# Tuning a minibinder against GTP cyclohydrolase

The target is GTP cyclohydrolase from Secundilactobacillus kimchicus, possibly a single domain of it.

Target sequence: MVNSLPGEMIDQVWFIIDNDLQGVFPLAKTLTFKLVNDNNRVRYNYYENESLVASFDTPFPYSSEIPEDVWAYDDGESQLILLPAESMQ

Starting binder: SFPFLNIYLDYAKKKGMEKEAEEFIALVEEVVEEMKEEEEEEAEEEEEEEEAIVEIGNLRAVFFRRRGGRINIRLFIENEPPFYLRIKP

Predicted complex (target, then binder):
């Protein structure tokens, strides 16, 4: 019942923010990612206002146990990553 | 103080752990300050070791040091998915 991601998949979110989004898009305080199946690998889809803005392919094997939603928040001093809405409530 | 720790604090309060959560957050902040004052040891490869652990009751924080003076914290409450926090140097 624990709904968590391997540390490397969490580090990938921070990597994408640091290297692929910073300076390319104005970063919102809230960043929405969806993790989807792409040929049995995990693809990170970054959304703004429900619109797909960018996609990032990874070598991570896909599993249906992977949470679809990953939310990242940035207040300029720190970043927070949350998984499924039950974690936020 | 880190605003995102308040999100974790509020969640812990909803779980009935208000007094523990306030004490816990103070310890987490103290550990972060200690880690910021020390010369960083670069993270070694992919096998990262825990730098510190703080626990009060069912609240647990595991601290990791990352490159560039970043500090990663996994904040646990009971057996639920952790909150993943990263603190910029």
């Amino acid at each position: 019942m624990v709904n968590s991601l391997p540390g490397e998949m969490i580090d990938q979110v921070w990597f994408i923010i640091d290297n692929d989004l910073q300076g390319v898009f104005p970063l919102a305080k809230t960043l929405t990612f969806k993790l989807v199946n792409d040929n049995n690998r995990v693809r990170y889809n970054y959304y703004e206002n429900e619109s797909l803005v960018a996609s990032f392919d990874t070598p991570f094997p896909y599993s249906s146990e992977i949470p679809e939603d990953v939310w990242a928040y940035d207040d300029g001093e720190s970043q927070l990553i949350l998984l499924p809405a039950e974690s936020m409530q | 103080s880190f605003p995102f720790l308040n999100i974790y604090l509020d969640y812990a309060k909803k779980k009935g752990m208000e007094k523990e959560a306030e004490e816990f957050i103070a310890l987490v902040e103290e550990v972060v300050e200690e880690m910021k004052e020390e010369e960083e040891e670069e993270a070694e490869e992919e096998e990262e070791e825990e730098e510190a652990i703080v626990e009060i009751g069912n609240l647990r924080a595991v601290f990791f040091r990352r490159r560039g003076g970043r500090i990663n914290i996994r904040l646990f409450i009971e057996n639920e998915p952790p909150f993943y926090l990263r603190i910029k140097p």

All structures and binding effects here are computed, and only experiments could confirm them.

## p.Asn79Gly

The starting binder is our template, and its loop residue Asn79 only grazes the target's Val2. How does p.Asn79Gly change predicted binding?

It leaves binding about as it is. Glycine makes no lasting target contact, so the asparagine probably contributes little. We keep the template.

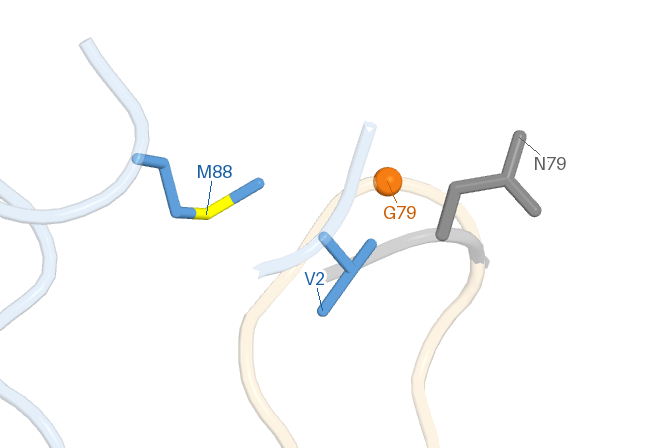
Replacement p.Asn79Gly near target Val2 and Met88, with the old binder overlaid on the new pose: old side chain gray, new orange, target residues blue. Each close-up shows one of several predicted models, with close polar atoms joined by dashes; some don't hold up in repeat predictions, and the text doesn't count them.

## p.Tyr84Met

Tyr84, on the binder's fourth strand, packs against target Ile10, Trp14 and Ile81, and shares a backbone hydrogen bond with Ile81. Is the p.Tyr84Met mutant likely to gain or lose affinity?

It is likely to lose affinity, and we set it aside. The mutant cannot be placed reliably on the target, so its contacts are unknown. Flexible methionine may be a poor substitute for a broad, rigid ring.

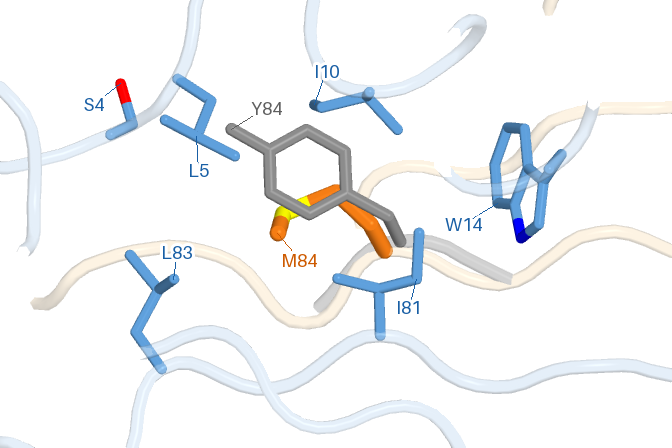
Replacement p.Tyr84Met with target Leu5, Ile10, Trp14 and Ile81.

## p.Glu80Leu

Binder Glu80 lies in a loop, without any persistent target contact. Is p.Glu80Leu predicted to bind more tightly than the template?

No, binding is essentially unchanged. Leucine just brushes target Met88, presumably burying too little surface to matter. The template stands.

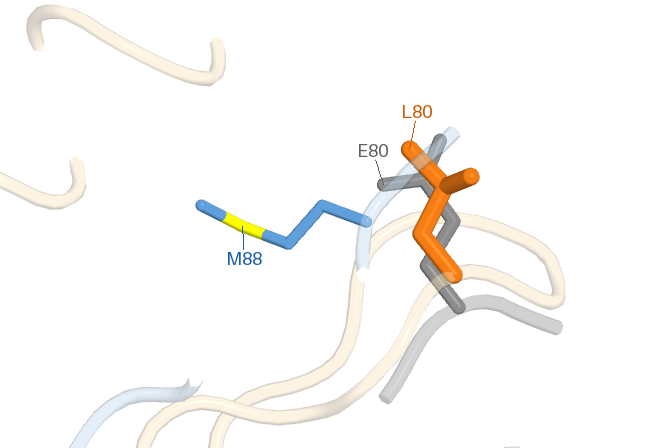
Replacement p.Glu80Leu beside target Met88.

## p.Phe4Leu

In the binder's first helix, Phe4 rests against target Tyr73, Asp74, Asp75, Ser78, Gln79 and Leu80. Before we order p.Phe4Leu, do we expect it to hurt binding?

No, it is predicted to help greatly, and this mutant becomes the template. Leucine keeps all those partners except Asp74. Binder Ile7 now reaches target Tyr73, and binder Tyr11 reaches target Ser87. The smaller side chain may let the helix settle more snugly, outweighing a new like-charge approach between binder Glu48 and target Asp11.

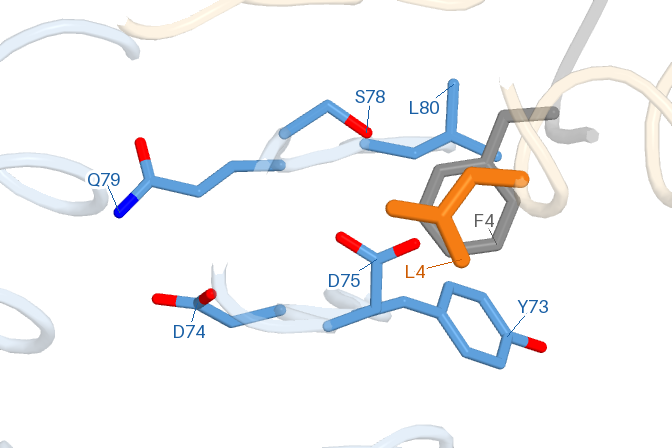
Replacement p.Phe4Leu among target Tyr73, Asp74, Asp75, Ser78, Gln79 and Leu80.

## p.Leu4Met

Binder Leu4 now sits against target Tyr73, Asp75, Ser78, Gln79 and Leu80. What does p.Leu4Met do to modelled binding?

It erodes binding, so leucine stays. Methionine loses Gln79, and the mutant falls behind even though binder Lys88 gains a salt bridge to target Asp18. A compact, branched side chain seems to fill this site better than a long, flexible one.

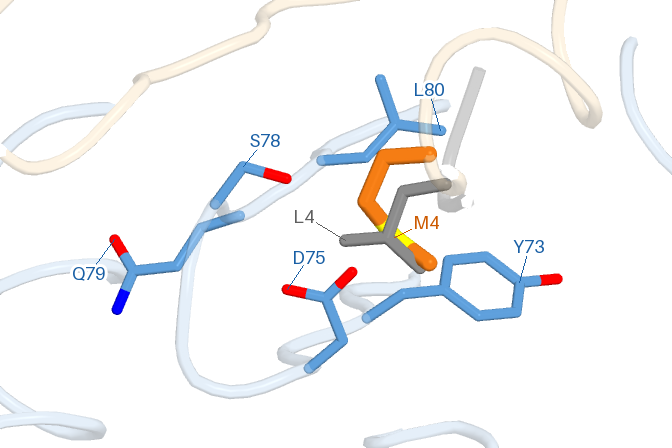
Replacement p.Leu4Met among target Tyr73, Asp75, Ser78, Gln79 and Leu80.

## p.Leu85Tyr

Leu85, on the binder's fourth strand, leans on target Leu80. Should we expect p.Leu85Tyr to gain or lose affinity?

We should expect a large loss, and we keep leucine. Tyrosine still touches target Leu80, but binder Leu4 no longer does. The bulky ring plausibly crowds a hydrophobic cluster that the binder's helix and strand form together.

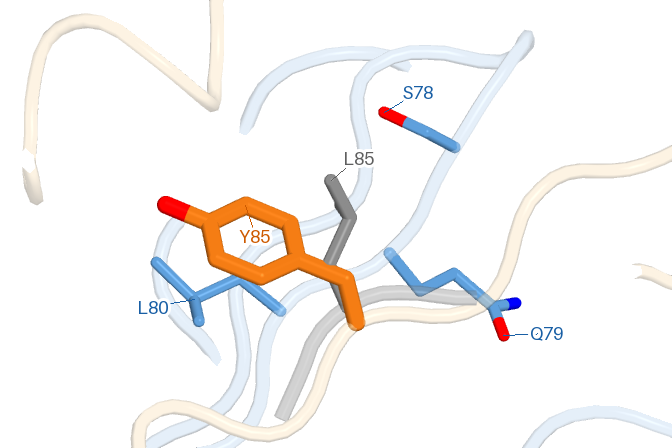
Replacement p.Leu85Tyr beside target Ser78, Gln79 and Leu80.

## p.Leu85Ile

Take the same binder leucine, resting on target Leu80. Does its isomer, in p.Leu85Ile, bind more tightly than the template in the model?

No, predicted binding is weaker, and the template stays. Isoleucine still meets target Leu80, so the contacts do not explain the loss. Branching closer to the backbone may give a poorer fit.

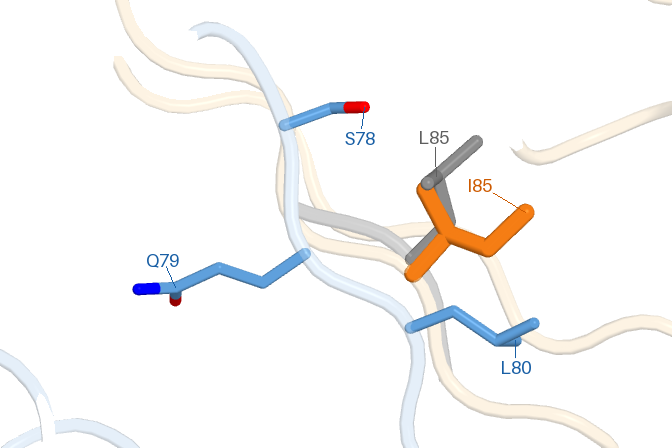
Replacement p.Leu85Ile beside target Ser78, Gln79 and Leu80.

## p.Pro81Leu

The binder's loop residue Pro81 lies against target Asn3. Is p.Pro81Leu predicted to hurt binding?

No, it is essentially neutral, and proline stays. Leucine keeps Asn3 and adds target Leu83, while binder Phe83 loses target Leu80. The gain and loss may cancel.

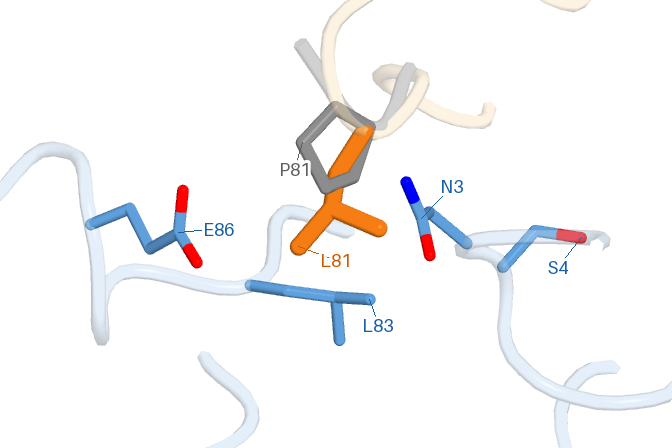
Replacement p.Pro81Leu near target Asn3, Ser4, Leu83 and Glu86.

## p.Leu4Ala

Return to binder Leu4, nestled among target Tyr73, Asp75, Ser78, Gln79 and Leu80. How does p.Leu4Ala affect computed binding?

It weakens binding, so we retain leucine. Alanine packs only against Tyr73. A backbone hydrogen bond to target Asp75, and a new contact there from binder Pro3, apparently cannot compensate. Smaller is not always better: a methyl group probably leaves the site underfilled.

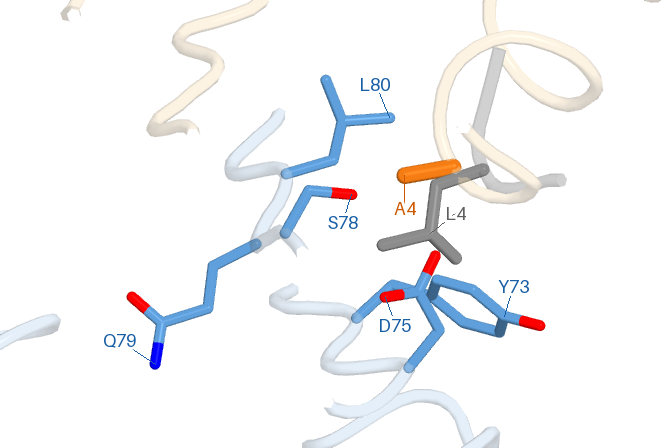
Replacement p.Leu4Ala among target Tyr73, Asp75, Ser78, Gln79 and Leu80.

## p.Glu80Leu with Leu4 in place

In the present template, the binder's loop residue Glu80 lightly touches target Glu86 and Ser87. Is p.Glu80Leu likely to gain or lose affinity here?

It is likely to gain affinity, and this mutant becomes the template. Leucine packs against target Ser87 and Gln89. Binder Tyr11 picks up target Leu82, while binder Phe83 loses target Leu80 and binder Glu48 no longer sits close to target Asp11.

Trading a negative charge near target Glu86 for nonpolar packing is a plausible cause. The same replacement was neutral with Phe4, so Leu4 may position the binder to benefit from it.

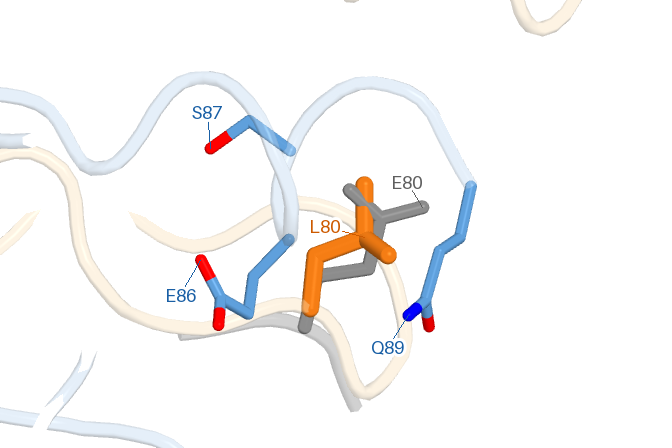
Replacement p.Glu80Leu near target Glu86, Ser87 and Gln89.

## p.Pro3Leu

Pro3, at the start of the binder's first helix, skims target Asp75. Do we expect p.Pro3Leu to bind more tightly than the template?

No, predicted binding hardly moves, and proline remains. Leucine makes the same glancing contact, suggesting there is little for it to bury against.

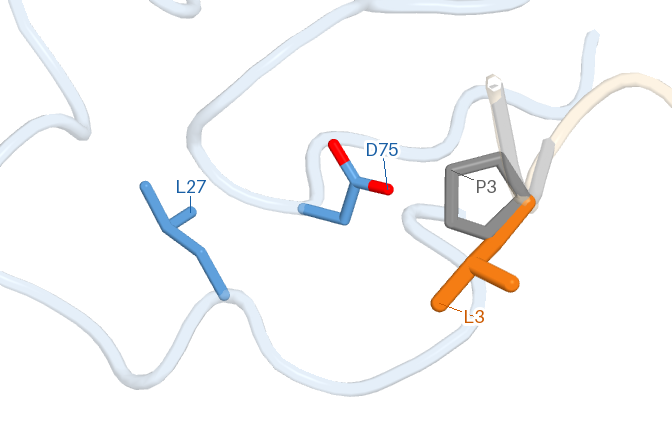
Replacement p.Pro3Leu with target Leu27 and Asp75.

## p.Lys15Arg

Further along that helix, binder Lys15 hydrogen bonds to the backbone of target Gln89. Before ordering p.Lys15Arg, should we expect binding to suffer?

No, the predicted effect is neutral, and we keep lysine. Arginine preserves the bond, and binder Pro82 gains a contact with target Ser4. Either long, positive donor appears to serve.

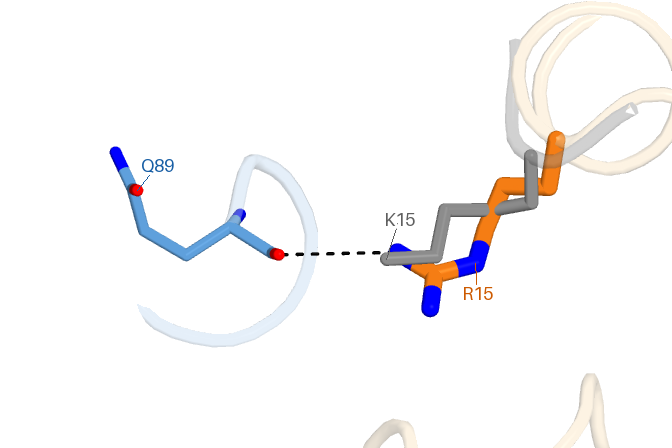
Replacement p.Lys15Arg beside target Gln89.

## p.Arg86Ala

On the binder's fourth strand, Arg86 packs against target Trp14, forms a salt bridge with Asp18, and hydrogen bonds to Gln79 through both backbone and side chain. How does p.Arg86Ala change predicted binding?

It leaves binding much as it is, and the template stands. Alanine keeps the Trp14 contact and the backbone bond, while binder Arg70 takes up a salt bridge with Asp18. That stand-in may be why the arginine is dispensable. Contacts also shuffle around target Glu86, Ser87 and Met88.

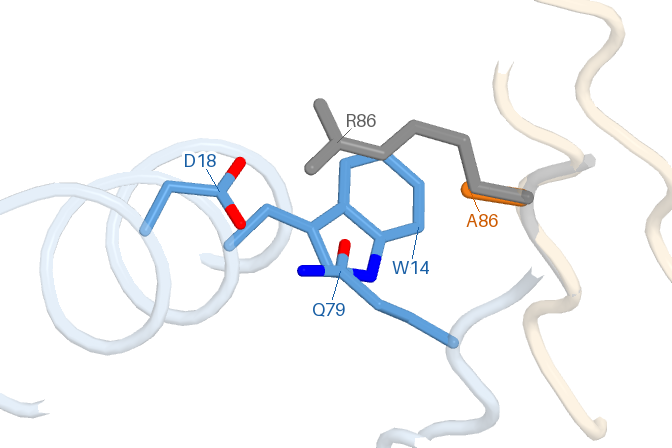
Replacement p.Arg86Ala with target Trp14, Asp18 and Gln79.

## p.Tyr84Phe

Binder Tyr84 still packs against target Ile10, Trp14 and Ile81 and pairs with the Ile81 backbone; in this template it also hydrogen bonds to the backbone of target Leu5. Is p.Tyr84Phe likely to gain or lose affinity?

It is likely to lose affinity, so tyrosine stays. Phenylalanine holds on to Ile10 and Ile81 but loses Leu5 and Trp14, and binder Tyr11 and Pro81 also shed contacts. The hydroxyl, which methionine lacks too, probably anchors the ring.

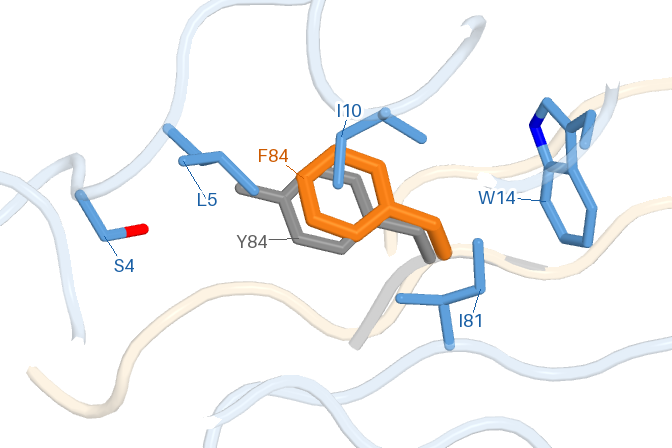
Replacement p.Tyr84Phe with target Leu5, Ile10, Trp14 and Ile81.

## p.Ile7Glu

Ile7, in the binder's first helix, packs against target Tyr73 and Leu80. Is p.Ile7Glu predicted to bind more tightly than the template?

No, binding is much weaker, and we keep isoleucine. Glutamate touches only target Leu80, and binder Tyr11 loses target Leu82; new contacts from binder Asn72 and Phe83 do not rescue it. Forcing a carboxylate to shed water against a hydrophobic patch is the likely cost.

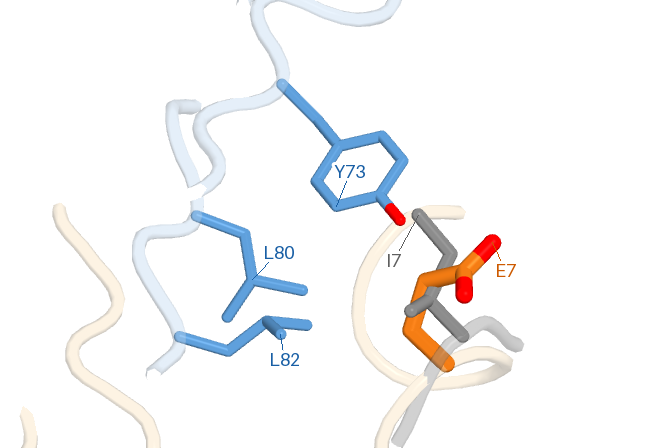
Replacement p.Ile7Glu near target Tyr73, Leu80 and Leu82.

## p.Lys14Gln

Binder Lys14, on the same helix, has no consistent target partner. Do we expect p.Lys14Gln to hurt binding?

No, it is essentially neutral in the model, and lysine stays. Glutamine grazes target Met88, and binder Pro82 meets target Ser4. This position is probably too peripheral for its charge to matter much.

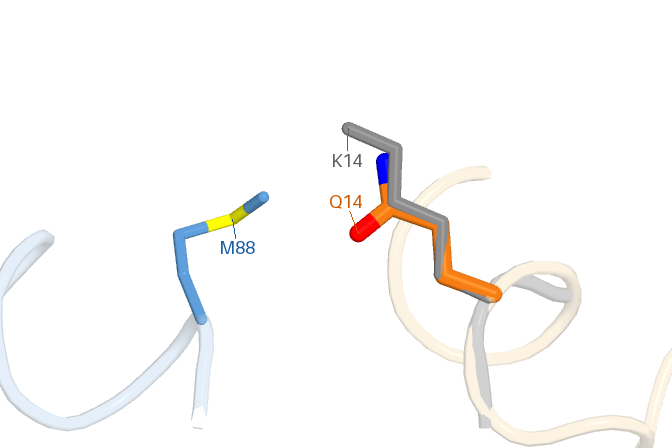
Replacement p.Lys14Gln beside target Met88.

## p.Leu85Pro

Binder Leu85 packs against target Leu80, between two strand residues that pair with the target's backbone. What does p.Leu85Pro do to predicted binding?

It erodes binding severely, and we keep the template. No reliable bound arrangement emerges. Proline lacks an amide hydrogen and restricts the backbone, so it probably distorts the strand as well as removing leucine's packing.

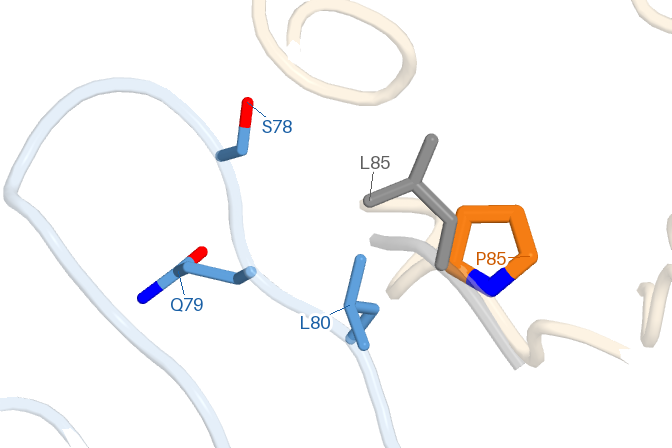
Replacement p.Leu85Pro beside target Ser78, Gln79 and Leu80.

## The resulting design

The best design carries p.Phe4Leu and p.Glu80Leu. It is predicted to bind far better than the starting binder, and its interface is modelled with confidence.

Final binder: SFPLLNIYLDYAKKKGMEKEAEEFIALVEEVVEEMKEEEEEEAEEEEEEEEAIVEIGNLRAVFFRRRGGRINIRLFIENLPPFYLRIKP

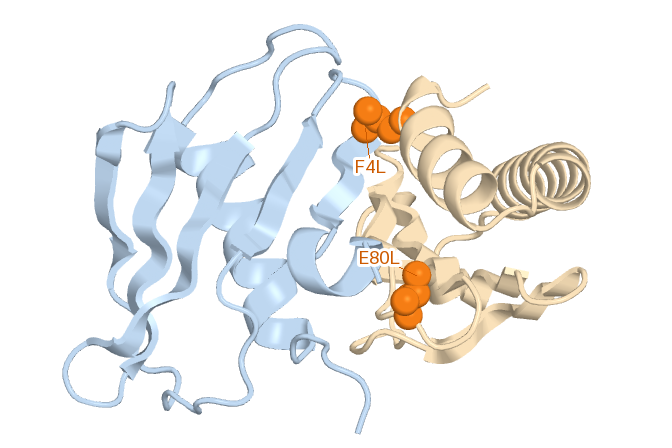
The whole final complex, with the target pale blue, the binder pale orange and the changed side chains as orange spheres.

## What this target wants

The predictions favor a binder strand paired with the target's backbone, through binder Tyr84, Arg86 and Lys88 to target Ile81, Gln79 and Glu77 respectively. Position 84 does best as tyrosine, with its ring against target Ile10 and Trp14 and its hydroxyl toward the Leu5 backbone.

They also favor a closely fitted aliphatic cluster around target Tyr73 and Leu80, made from binder Leu4, Ile7 and Leu85. With Leu4 present, leucine at binder position 80 extends the packing to target Ser87 and Gln89. Binder positions 3, 14, 15, 79, 81 and 86 tolerate the replacements tried, without a clear predicted gain.

The predictions argue against aromatic bulk at binder positions 4 and 85, methionine or alanine at 4, a negative charge at 7, losing the tyrosine at 84, and isoleucine or proline at 85.